The surface we are looking at is made mostly of helices and loops, with greasy side chains lying among acidic ones. It belongs to ribosomal RNA large subunit methyltransferase K/L from Lactobacillales, and our binder is a nanobody. Every structure and every verdict on binding here comes from computation, with no experiment behind it.

Here is the target: MAAALVMLTNWYPDRPFYDPTCGSGTIPIEAALIGLNIAPGLKRSFPSEEWNIFEEGLWDRIRNEAKAAANFDVKLDIGGSDIDPHVIAIAKSNAEKAGVADYVTFKQLALADFTTTKEYGTIVCNPPYGERLSDQEEIEILYKEMGQVFRPLKTWSKYILTSELLFEEFYGERATKKRKLYNGRLRTDFFQYWGTRPPRIKKEIDANESKEK

And here is the starting nanobody: QVQLVETGGGLVQPGGSLRLSCTASGFTFSESSMNWVRQAPGKGLEWLSGINATGKITYYADSVKGRFTISRDNAKNTLYLQMNSLQPDDTAVYFCAKQKPGFYPSRKLENLDIWGQGTQVTVSS

Backbone model:
Amino acid sequence: MAAALVMLTNWYPDRPFYDPTCGSGTIPIEAALIGLNIAPGLKRSFPSEEWNIFEEGLWDRIRNEAKAAANFDVKLDIGGSDIDPHVIAIAKSNAEKAGVADYVTFKQLALADFTTTKEYGTIVCNPPYGERLSDQEEIEILYKEMGQVFRPLKTWSKYILTSELLFEEFYGERATKKRKLYNGRLRTDFFQYWGTRPPRIKKEIDANESKEK
Amino acid sequence: QVQLVETGGGLVQPGGSLRLSCTASGFTFSESSMNWVRQAPGKGLEWLSGINATGKITYYADSVKGRFTISRDNAKNTLYLQMNSLQPDDTAVYFCAKQKPGFYPSRKLENLDIWGQGTQVTVSS
């Protein structure tokens, strides 16, 4: 589920990624795995096993290069926070087990207290859902807080997975897009708020101009 | 030592105003959500208002919404409650209280871990 959520977003690994209701850290950890490209490429299963007909040892060289690429320092900017310090301890342990602890920062922090000066990032979260009156009141407060914190972040895209039918009313803005997702029999919606597009890269312009001299 | 100290209570006529202050020490005030709670004579505790650590998000009980304003100055480690249009049923001891770490903002008093000693507010002709 978490990998699919990250892949449905507009996030690219050179941009900030954040989950302010991260729980045990599954979403930020999957984002780190995607950003590091630690995929099945390091395991055998390549259809290109047939390449061994050309040169002995070629396949081992490709595997070693993929390993080296996975071991390069990649500049990822991935974070998660949760109000509950116990689940943050679990998230850090899970990142260690997944081999991405050096690439994800976890922090105890209430969603209402999240701030950032970064731009053009992506927020992905799966916050708690309410079914009882007292739980429902707390969830309404959380979603209103989410709207107050996220809506001013105009360059950020925000993706929220929830079963709450009134989410947009509590959040305070209609989503750019909704995608219906099912986890077994549980119907959820993936609400999307698309941020503004980043400006054109100045380095490309300067490099082209300097060639004329 | 962890401490919350309320000041600014007193006697005021109906329709009047008071500003309560709560000075914090012994914990990182700027990282804590804060609350105001009151206890009227012979009554239980009533949650009134809350504010997040940065001060950007505020919460009010319906009984005080529009009349009371919560604010904070993190540089001074001080929480405030501006109380306007006071009436005799606002007579109470007013407490500031710190939110427990790990709990969502709510009107649940069990989620408050550090309390001040209180300051008396009396609204009387």
């Amino acid at each position: 589920m978490a990998a699919a959520l990250v892949m449905l977003t507009n996030w690219y690994p050179d941009r900030p990624f954040y989950d302010p209701t991260c729980g045990s850290g599954t979403i930020p950890i999957e984002a780190a795995l995607i950003g590091l490209n630690i995929a099945p490429g390091l395991k055998r299963s390549f259809p290109s096993e047939e390449w061994n007909i050309f040169e002995e040892g070629l396949w081992d060289r490709i595997r070693n290069e993929a390993k080296a690429a996975a071991n390069f320092d990649v500049k990822l900017d991935i974070g998660g926070s949760d109000i509950d310090p116990h689940v943050i301890a679990i998230a850090k342990s899970n990142a260690e087990k997944a081999g991405v602890a050096d690439y994800v920062t976890f922090k105890q922090l209430a969603l209402a207290d999240f701030t950032t000066t970064k731009e053009y990032g992506t927020i992905v979260c799966n916050p708690p859902y309410g079914e009882r009156l007292s739980d429902q009141e707390e969830i309404e407060i959380l979603y209103k807080e989410m709207g107050q914190v996220f809506r001013p972040l105009k360059t950020w895209s925000k993706y929220i997975l929830t079963s709450e039918l009134l989410f947009e009313e509590f959040y305070g803005e209609r989503a750019t897009k909704k995608r219906k997702l099912y986890n077994g029999r549980l119907r959820t919606d993936f609400f999307q708020y698309w941020g503004t597009r980043p400006p054109r890269i100045k380095k490309e312009i300067d490099a082209n101009e300097s060639k004329e001299k | 030592q962890v401490q919350l100290v309320e000041t600014g209570g007193g006697l005021v006529q109906p329709g009047g105003s008071l500003r309560l202050s709560c000075t914090a020490s012994g914990f990182t005030f700027s990282e804590s959500s804060m609350n105001w709670v009151r206890q009227a004579p012979g009554k239980g505790l009533e949650w009134l208002s809350g504010i997040n650590a940065t001060g950007k998000i505020t919460y009010y009980a319906d009984s005080v919404k529009g009349r009371f304003t919560i604010s904070r100055d993190n540089a001074k480690n001080t929480l405030y409650l501006q109380m306007n249009s006071l009436q005799p049923d606002d007579t109470a001891v007013y407490f500031c209280a710190k939110q427990k770490p790990g709990f969502y903002p709510s009107r649940k008093l069990e989620n408050l871990d550090i309390w001040g000693q209180g300051t008396q507010v009396t609204v009387s002709s």

Residues are numbered straight along each chain, without an antibody numbering scheme. The starting design, which the model cannot place on the target with confidence, is our first running best.

We begin in the nanobody's CDR2 with T54I, where the threonine has no contacts we can trust. Modeling suggests that the binder gains affinity. A credible complex appears, with I54 resting against the target's D113, perhaps because the larger side chain offers more surface for packing. We keep T54I.

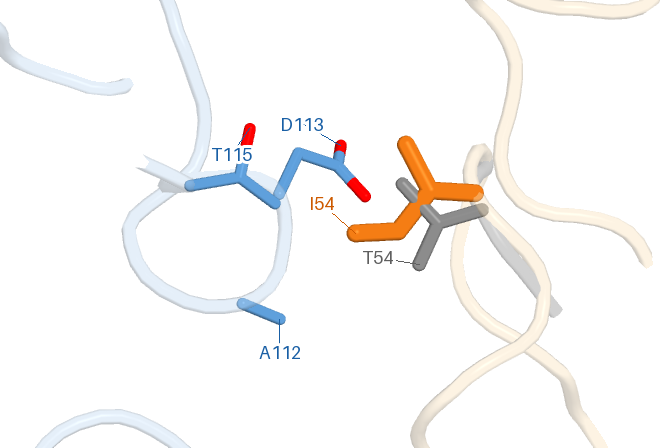
T54I is shown with the old side chain in gray, the new one in orange, and target residues A112, D113 and T115 in blue. In every panel, a dashed line is a polar contact in that particular model; some don't hold up in repeat predictions, and the text doesn't count them.

I54V trims one carbon from that isoleucine lying against the target's D113. Given this change, the model expects diminished binding, and the placement becomes uncertain again. Valine is shaped much like threonine, so greasiness without reach seems insufficient here.

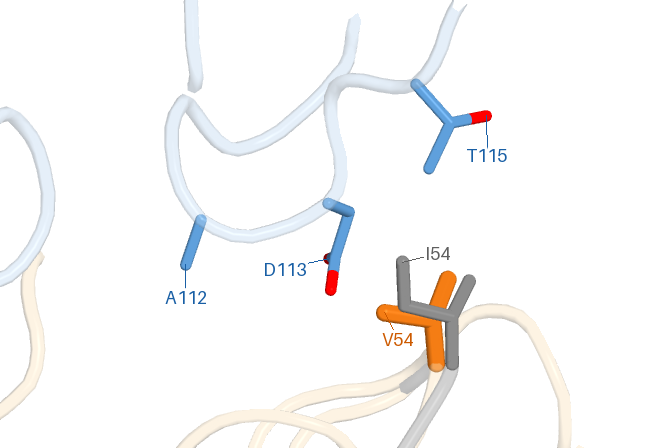
I54V is shown beside target residues A112, D113 and T115.

Over in CDR3, Y104F removes the hydroxyl from a tyrosine that sits against the target's I83, P128 and L142. Predicted affinity falls sharply relative to the running best, and no reliable complex remains. A polar tip may matter at this position, though the tyrosine's packing contacts don't tell us why.

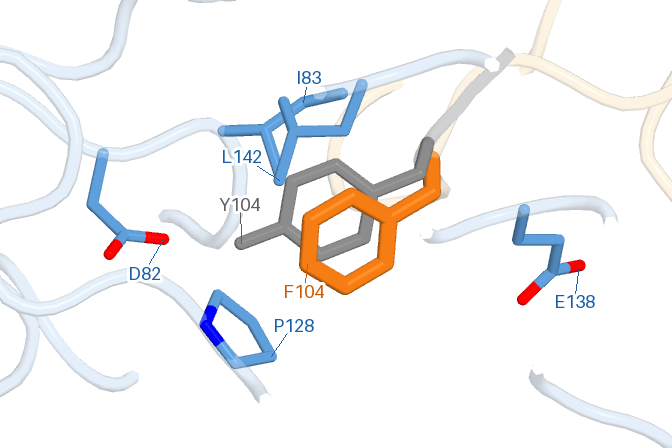
Y104F appears among target residues I83, P128, E138 and L142.

The next mutant pairs two CDR3 changes, G102Y and K108H. The glycine's backbone hydrogen-bonds to the backbone of the target's I83, and the lysine makes a salt bridge with the target's E138. Modeled binding deteriorates badly, leaving the nanobody without a dependable position. Crowding at 102 or lost charge at 108 could be responsible, and this mutant cannot separate them.

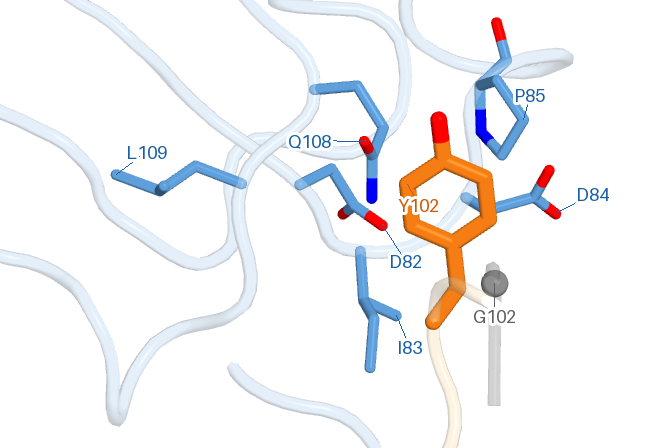
G102Y is laid onto the earlier design's pose, near target residues I83, P85 and Q108.

K108L changes only the lysine, putting a hydrocarbon in place of the partner of the target's E138. Its predicted effect is to reduce binding greatly. The model can no longer settle on a complex. Both replacements at 108 give up a full positive charge, which this acidic part of the target probably favors.

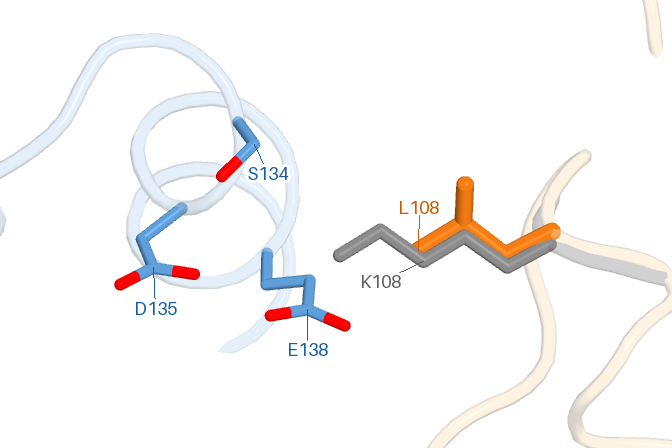
K108L is laid onto the earlier design's pose, with target residues S134, D135 and E138.

Back in CDR2, K56E reverses the charge of a lysine that only grazes the target's T115. Modeling suggests a large loss of affinity, with no trustworthy placement. So light a contact hardly explains that, but an added negative charge may be repelled by an already acidic surface.

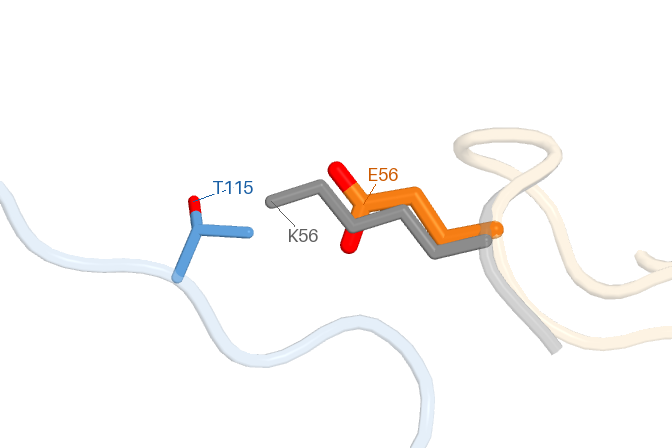
K56E is shown next to target residue T115.

Y59G strips the side chain from a CDR2 tyrosine that leans on the target's I141 and E145 and hydrogen-bonds to that glutamate. The model expects much weaker binding and finds no convincing complex. The likely cost is losing both ring and hydroxyl against the helix, and glycine may also loosen the nanobody's backbone.

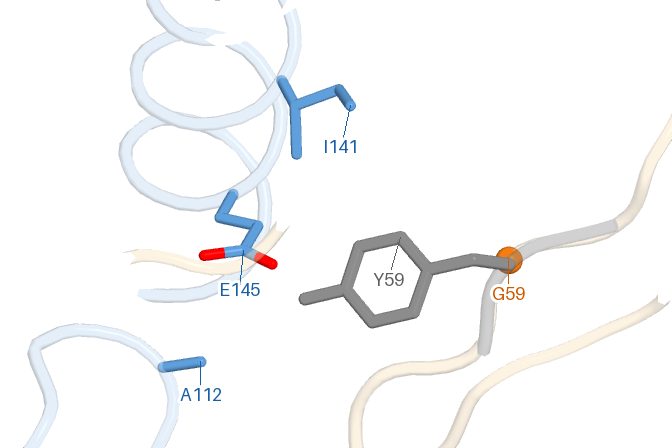
Y59G is shown with target residues A112, I141 and E145.

Our running best still carries only T54I. Now take K56R, which swaps the lysine brushing the target's T115 for another positive residue. Predicted affinity rises. The arginine hydrogen-bonds to the target's backbone at A112 and F114 and lies against its V149. Its broad guanidinium group plausibly bridges carbonyls that lysine's single amine did not engage. K56R joins the running best.

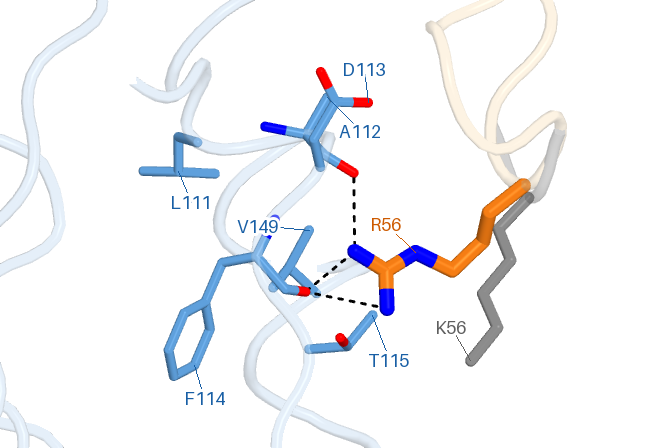
K56R is shown among target residues A112, F114, T115 and V149.

I54L moves a branch in the CDR2 isoleucine, which at this point both packs against the target's D113 and makes a backbone hydrogen bond to it. Computed binding deteriorates. Leucine still touches that aspartate, but the hydrogen bond goes, as does one between the nanobody's K108 and the target's S134. Taken with threonine and valine, this suggests that position 54 depends on both size and shape.

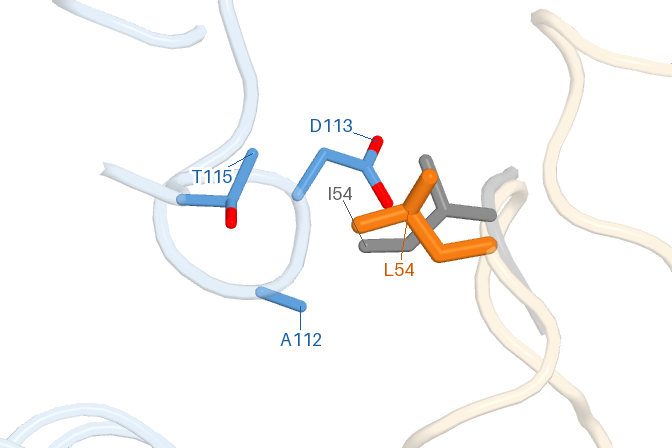
I54L appears beside target residues A112, D113 and T115.

Y104R replaces the CDR3 tyrosine, now nestled against the target's I83, P128, L133 and L142. The predicted effect is to improve binding. Arginine keeps the contact with the target's L142 and forms a salt bridge with its E145. Like tyrosine, and unlike phenylalanine, it has a polar end, and its charge may make up for the lost packing. We carry Y104R forward.

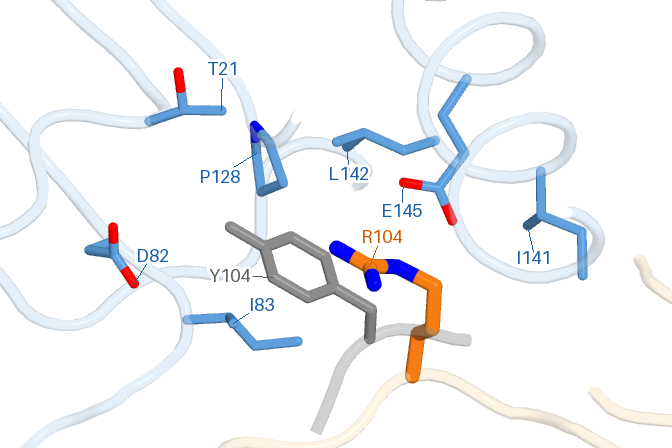
Y104R is shown among target residues I83, P128, L142 and E145.

Two CDR3 prolines change together in P101E and P105M. P101 just skims the target's I83, while P105 has no lasting contact. Modeling suggests that the binder gains affinity. The new contacts are faint: E101 with the target's P85 and Q108, and M105 with its I141 and E145.

Meanwhile, the nanobody's R104 settles against the target's I83 but gives up its salt bridge, and its G102 loses the backbone bond to I83. These contacts don't readily explain the gain, though removing prolines may let the loop rearrange. Both changes stay, and neither can claim the credit alone.

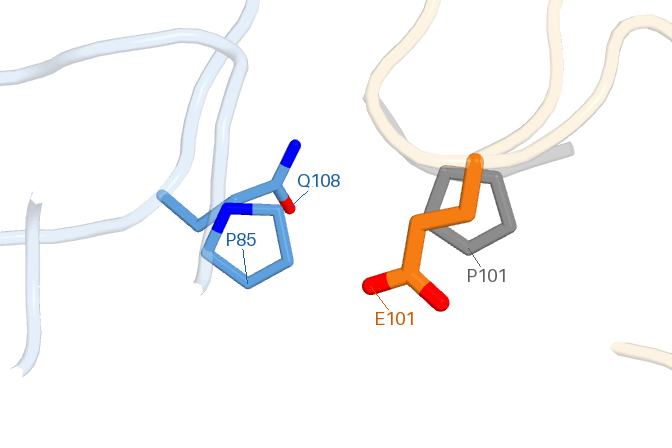
P101E is shown near target residues P85 and Q108.

Further along CDR3, E110S replaces a glutamate that has no regular partner on the target. The model expects essentially unaltered binding. Serine finds no partner either, so the position probably contributes little to the interface. The running best keeps E110.

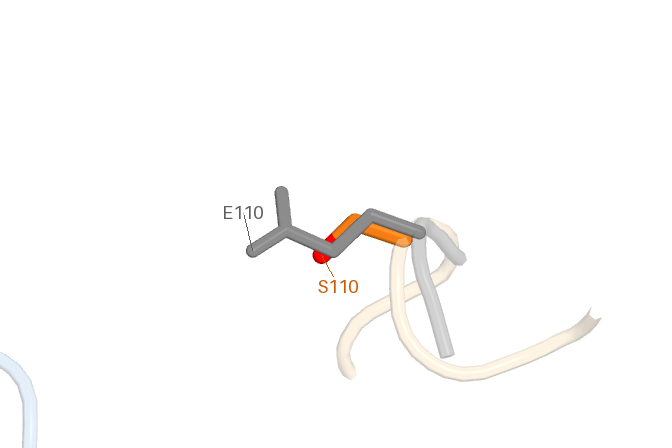
E110S is shown with no target residue close enough to draw.

Next door, L109I reshapes a leucine that also lacks a persistent target contact. Predicted affinity stays about level. Isoleucine remains similarly unengaged, which is likely why this mild swap matters so little. We stay with L109.

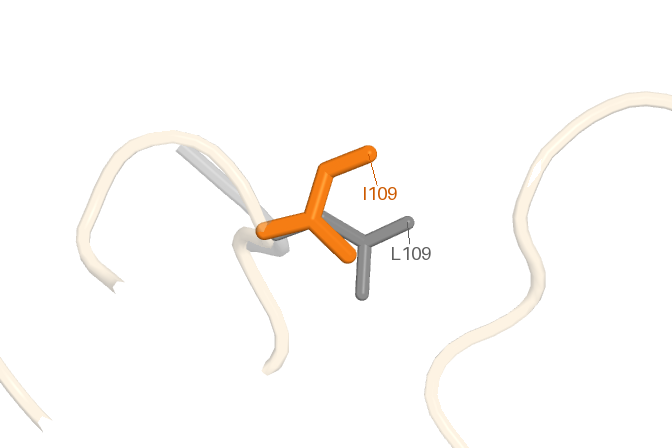
L109I appears alone, with the target too distant to draw.

Now we combine R56F in CDR2 with F103I in CDR3. The arginine bonds to the target's backbone at A112 and F114 and rests on its V149, while the phenylalanine lightly touches its I83. Modeled binding deteriorates. F56 only grazes the target's Q148 and V149, and I103 keeps the light touch on I83. The nanobody also loses the backbone bond from I54 to the target's D113 and the packing of Y59 on its I141. A phenyl ring cannot replace arginine's hydrogen bonds, making R56F a reasonable suspect, but neither change is tested alone.

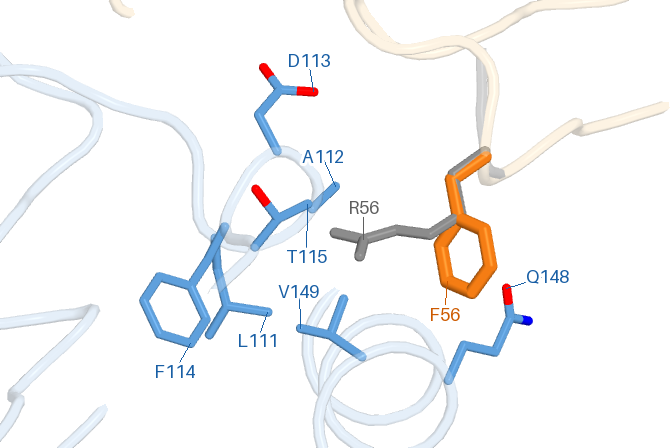
R56F is shown with target residues A112, F114, Q148 and V149.

I57V shortens a CDR2 isoleucine tucked against the target's A112, E145 and Q148. Its predicted effect is to reduce binding severely. Of those partners valine reaches only A112, and the nanobody's I54 loses its backbone bond to the target's D113. That one carbon apparently helps span the gap between two target helices and may steady the loop.

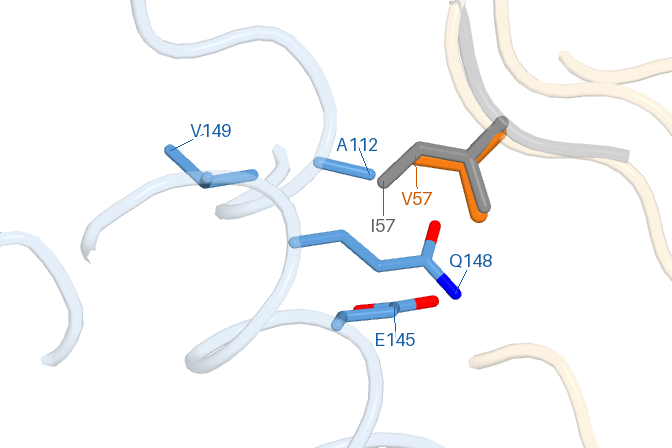
I57V is shown among target residues A112, E145, Q148 and V149.

Another mutant puts Y59R together with F103I. The CDR2 tyrosine lies on the target's I141 and E145, hydrogen-bonding to the latter, and the CDR3 phenylalanine skims its I83. Modeling suggests a large loss of affinity. R59 still meets I141 but, despite its charge, does not pair with E145, and I103 still skims I83. Also gone are the bond from the nanobody's I54 to the target's D113 and the packing of the nanobody's R107 on the target's E137. As with glycine, losing the tyrosine's fit may be the cause, although F103I could contribute.

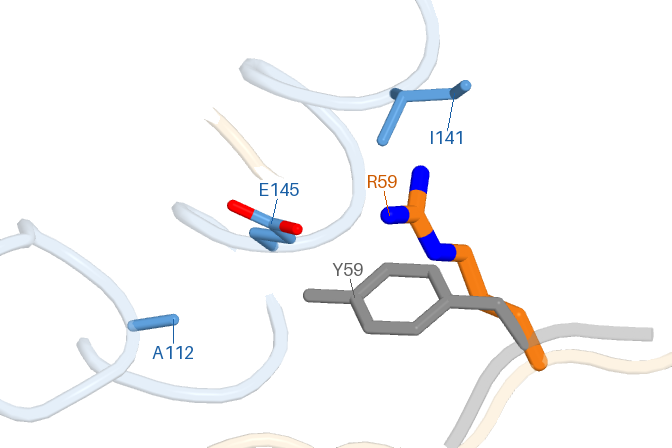
Y59R appears beside target residues A112, I141 and E145.

I57D puts an aspartate in place of the CDR2 isoleucine that contacts the target's A112, E145 and Q148. The model expects greatly diminished binding and cannot place the nanobody reliably. Aspartate probably shares valine's lack of reach, while also bringing a negative charge close to the target's E145.

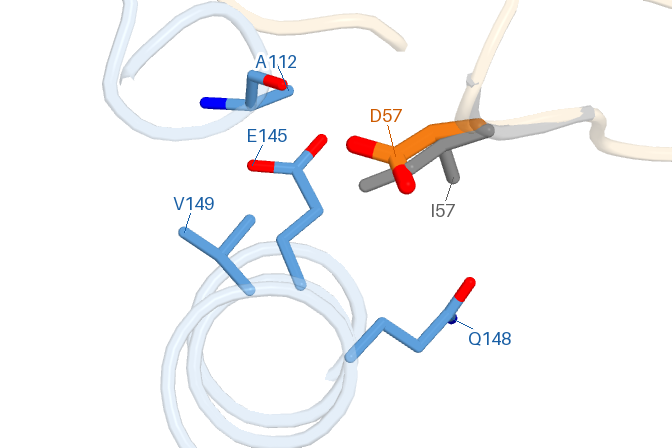
I57D is laid onto the earlier design's pose, with target residues A112, E145, Q148 and V149.

R104Y returns tyrosine to CDR3, where the arginine currently rests on the target's I83 and L142. Predicted affinity stays roughly level. Tyrosine touches both of those plus the target's P128 and L133, and the nanobody's K108 gains a salt bridge with the target's D135. Arginine's earlier advantage may have depended on its own salt bridge, which disappeared when the prolines changed. The running best keeps R104.

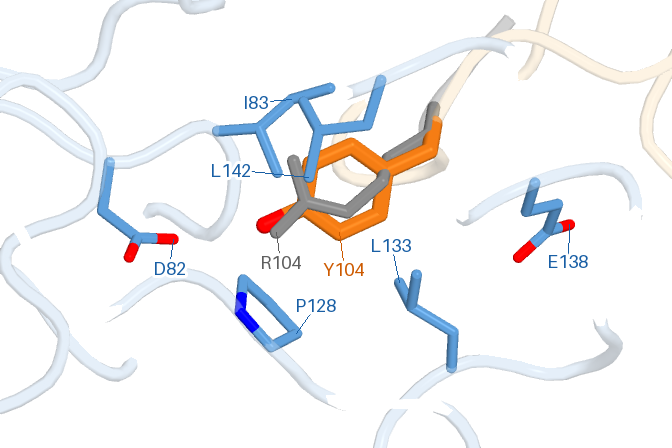
R104Y is shown among target residues I83, P128, L133 and L142.

The best design overall, then, carries T54I, K56R, P101E, Y104R and P105M. It is predicted to bind far better than the starting nanobody, and the model is confident of its interface.

Here is its sequence: QVQLVETGGGLVQPGGSLRLSCTASGFTFSESSMNWVRQAPGKGLEWLSGINAIGRITYYADSVKGRFTISRDNAKNTLYLQMNSLQPDDTAVYFCAKQKEGFRMSRKLENLDIWGQGTQVTVSS

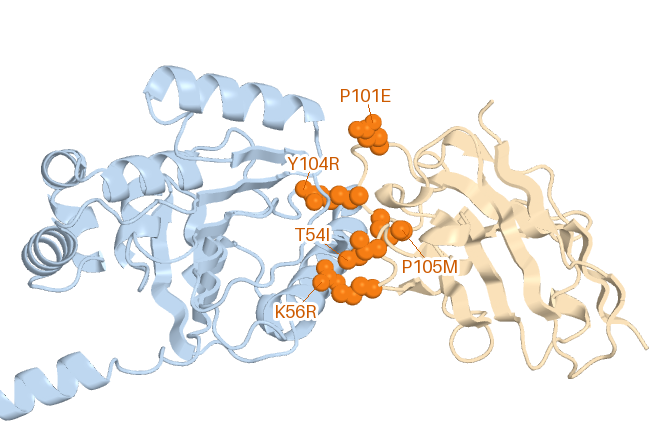
The whole final complex is shown with the target in pale blue, the nanobody in pale orange, and side chains that differ from the start as orange spheres.

So what does this target want from a binder? The predictions favor a closely fitted CDR2. The nanobody's N52 hydrogen-bonds to the target's A112 and D113, and the backbones of its A53 and I54 also bond to that aspartate. Among the side chains tried, isoleucine does best at both 54 and 57, apparently for its reach and shape. Arginine is preferred at 56, where it bonds to the target's backbone, and tyrosine at 59, where it combines packing with a hydrogen bond to the target's E145.

In CDR3, the predictions favor positive charge facing the acidic helix. The nanobody's R107 pairs with the target's E137 and its S106 rests on the target's E138, though neither position is varied here. Lysine is favored at 108, where it ends up bonded to the backbone of the target's S134. Position 104 seems to need a large side chain with a polar tip, either arginine or tyrosine. Glutamate at 101 and methionine at 105 are favored as a pair, while 109 and 110 tolerate the changes tried.

The things to avoid, by these predictions, are acids at 56 or 57, shorter side chains at 54 or 57, leucine at 54, phenylalanine at 104, and giving up the nanobody's Y59 or K108. On this surface, even a missing carbon or hydroxyl can cost much of the predicted binding.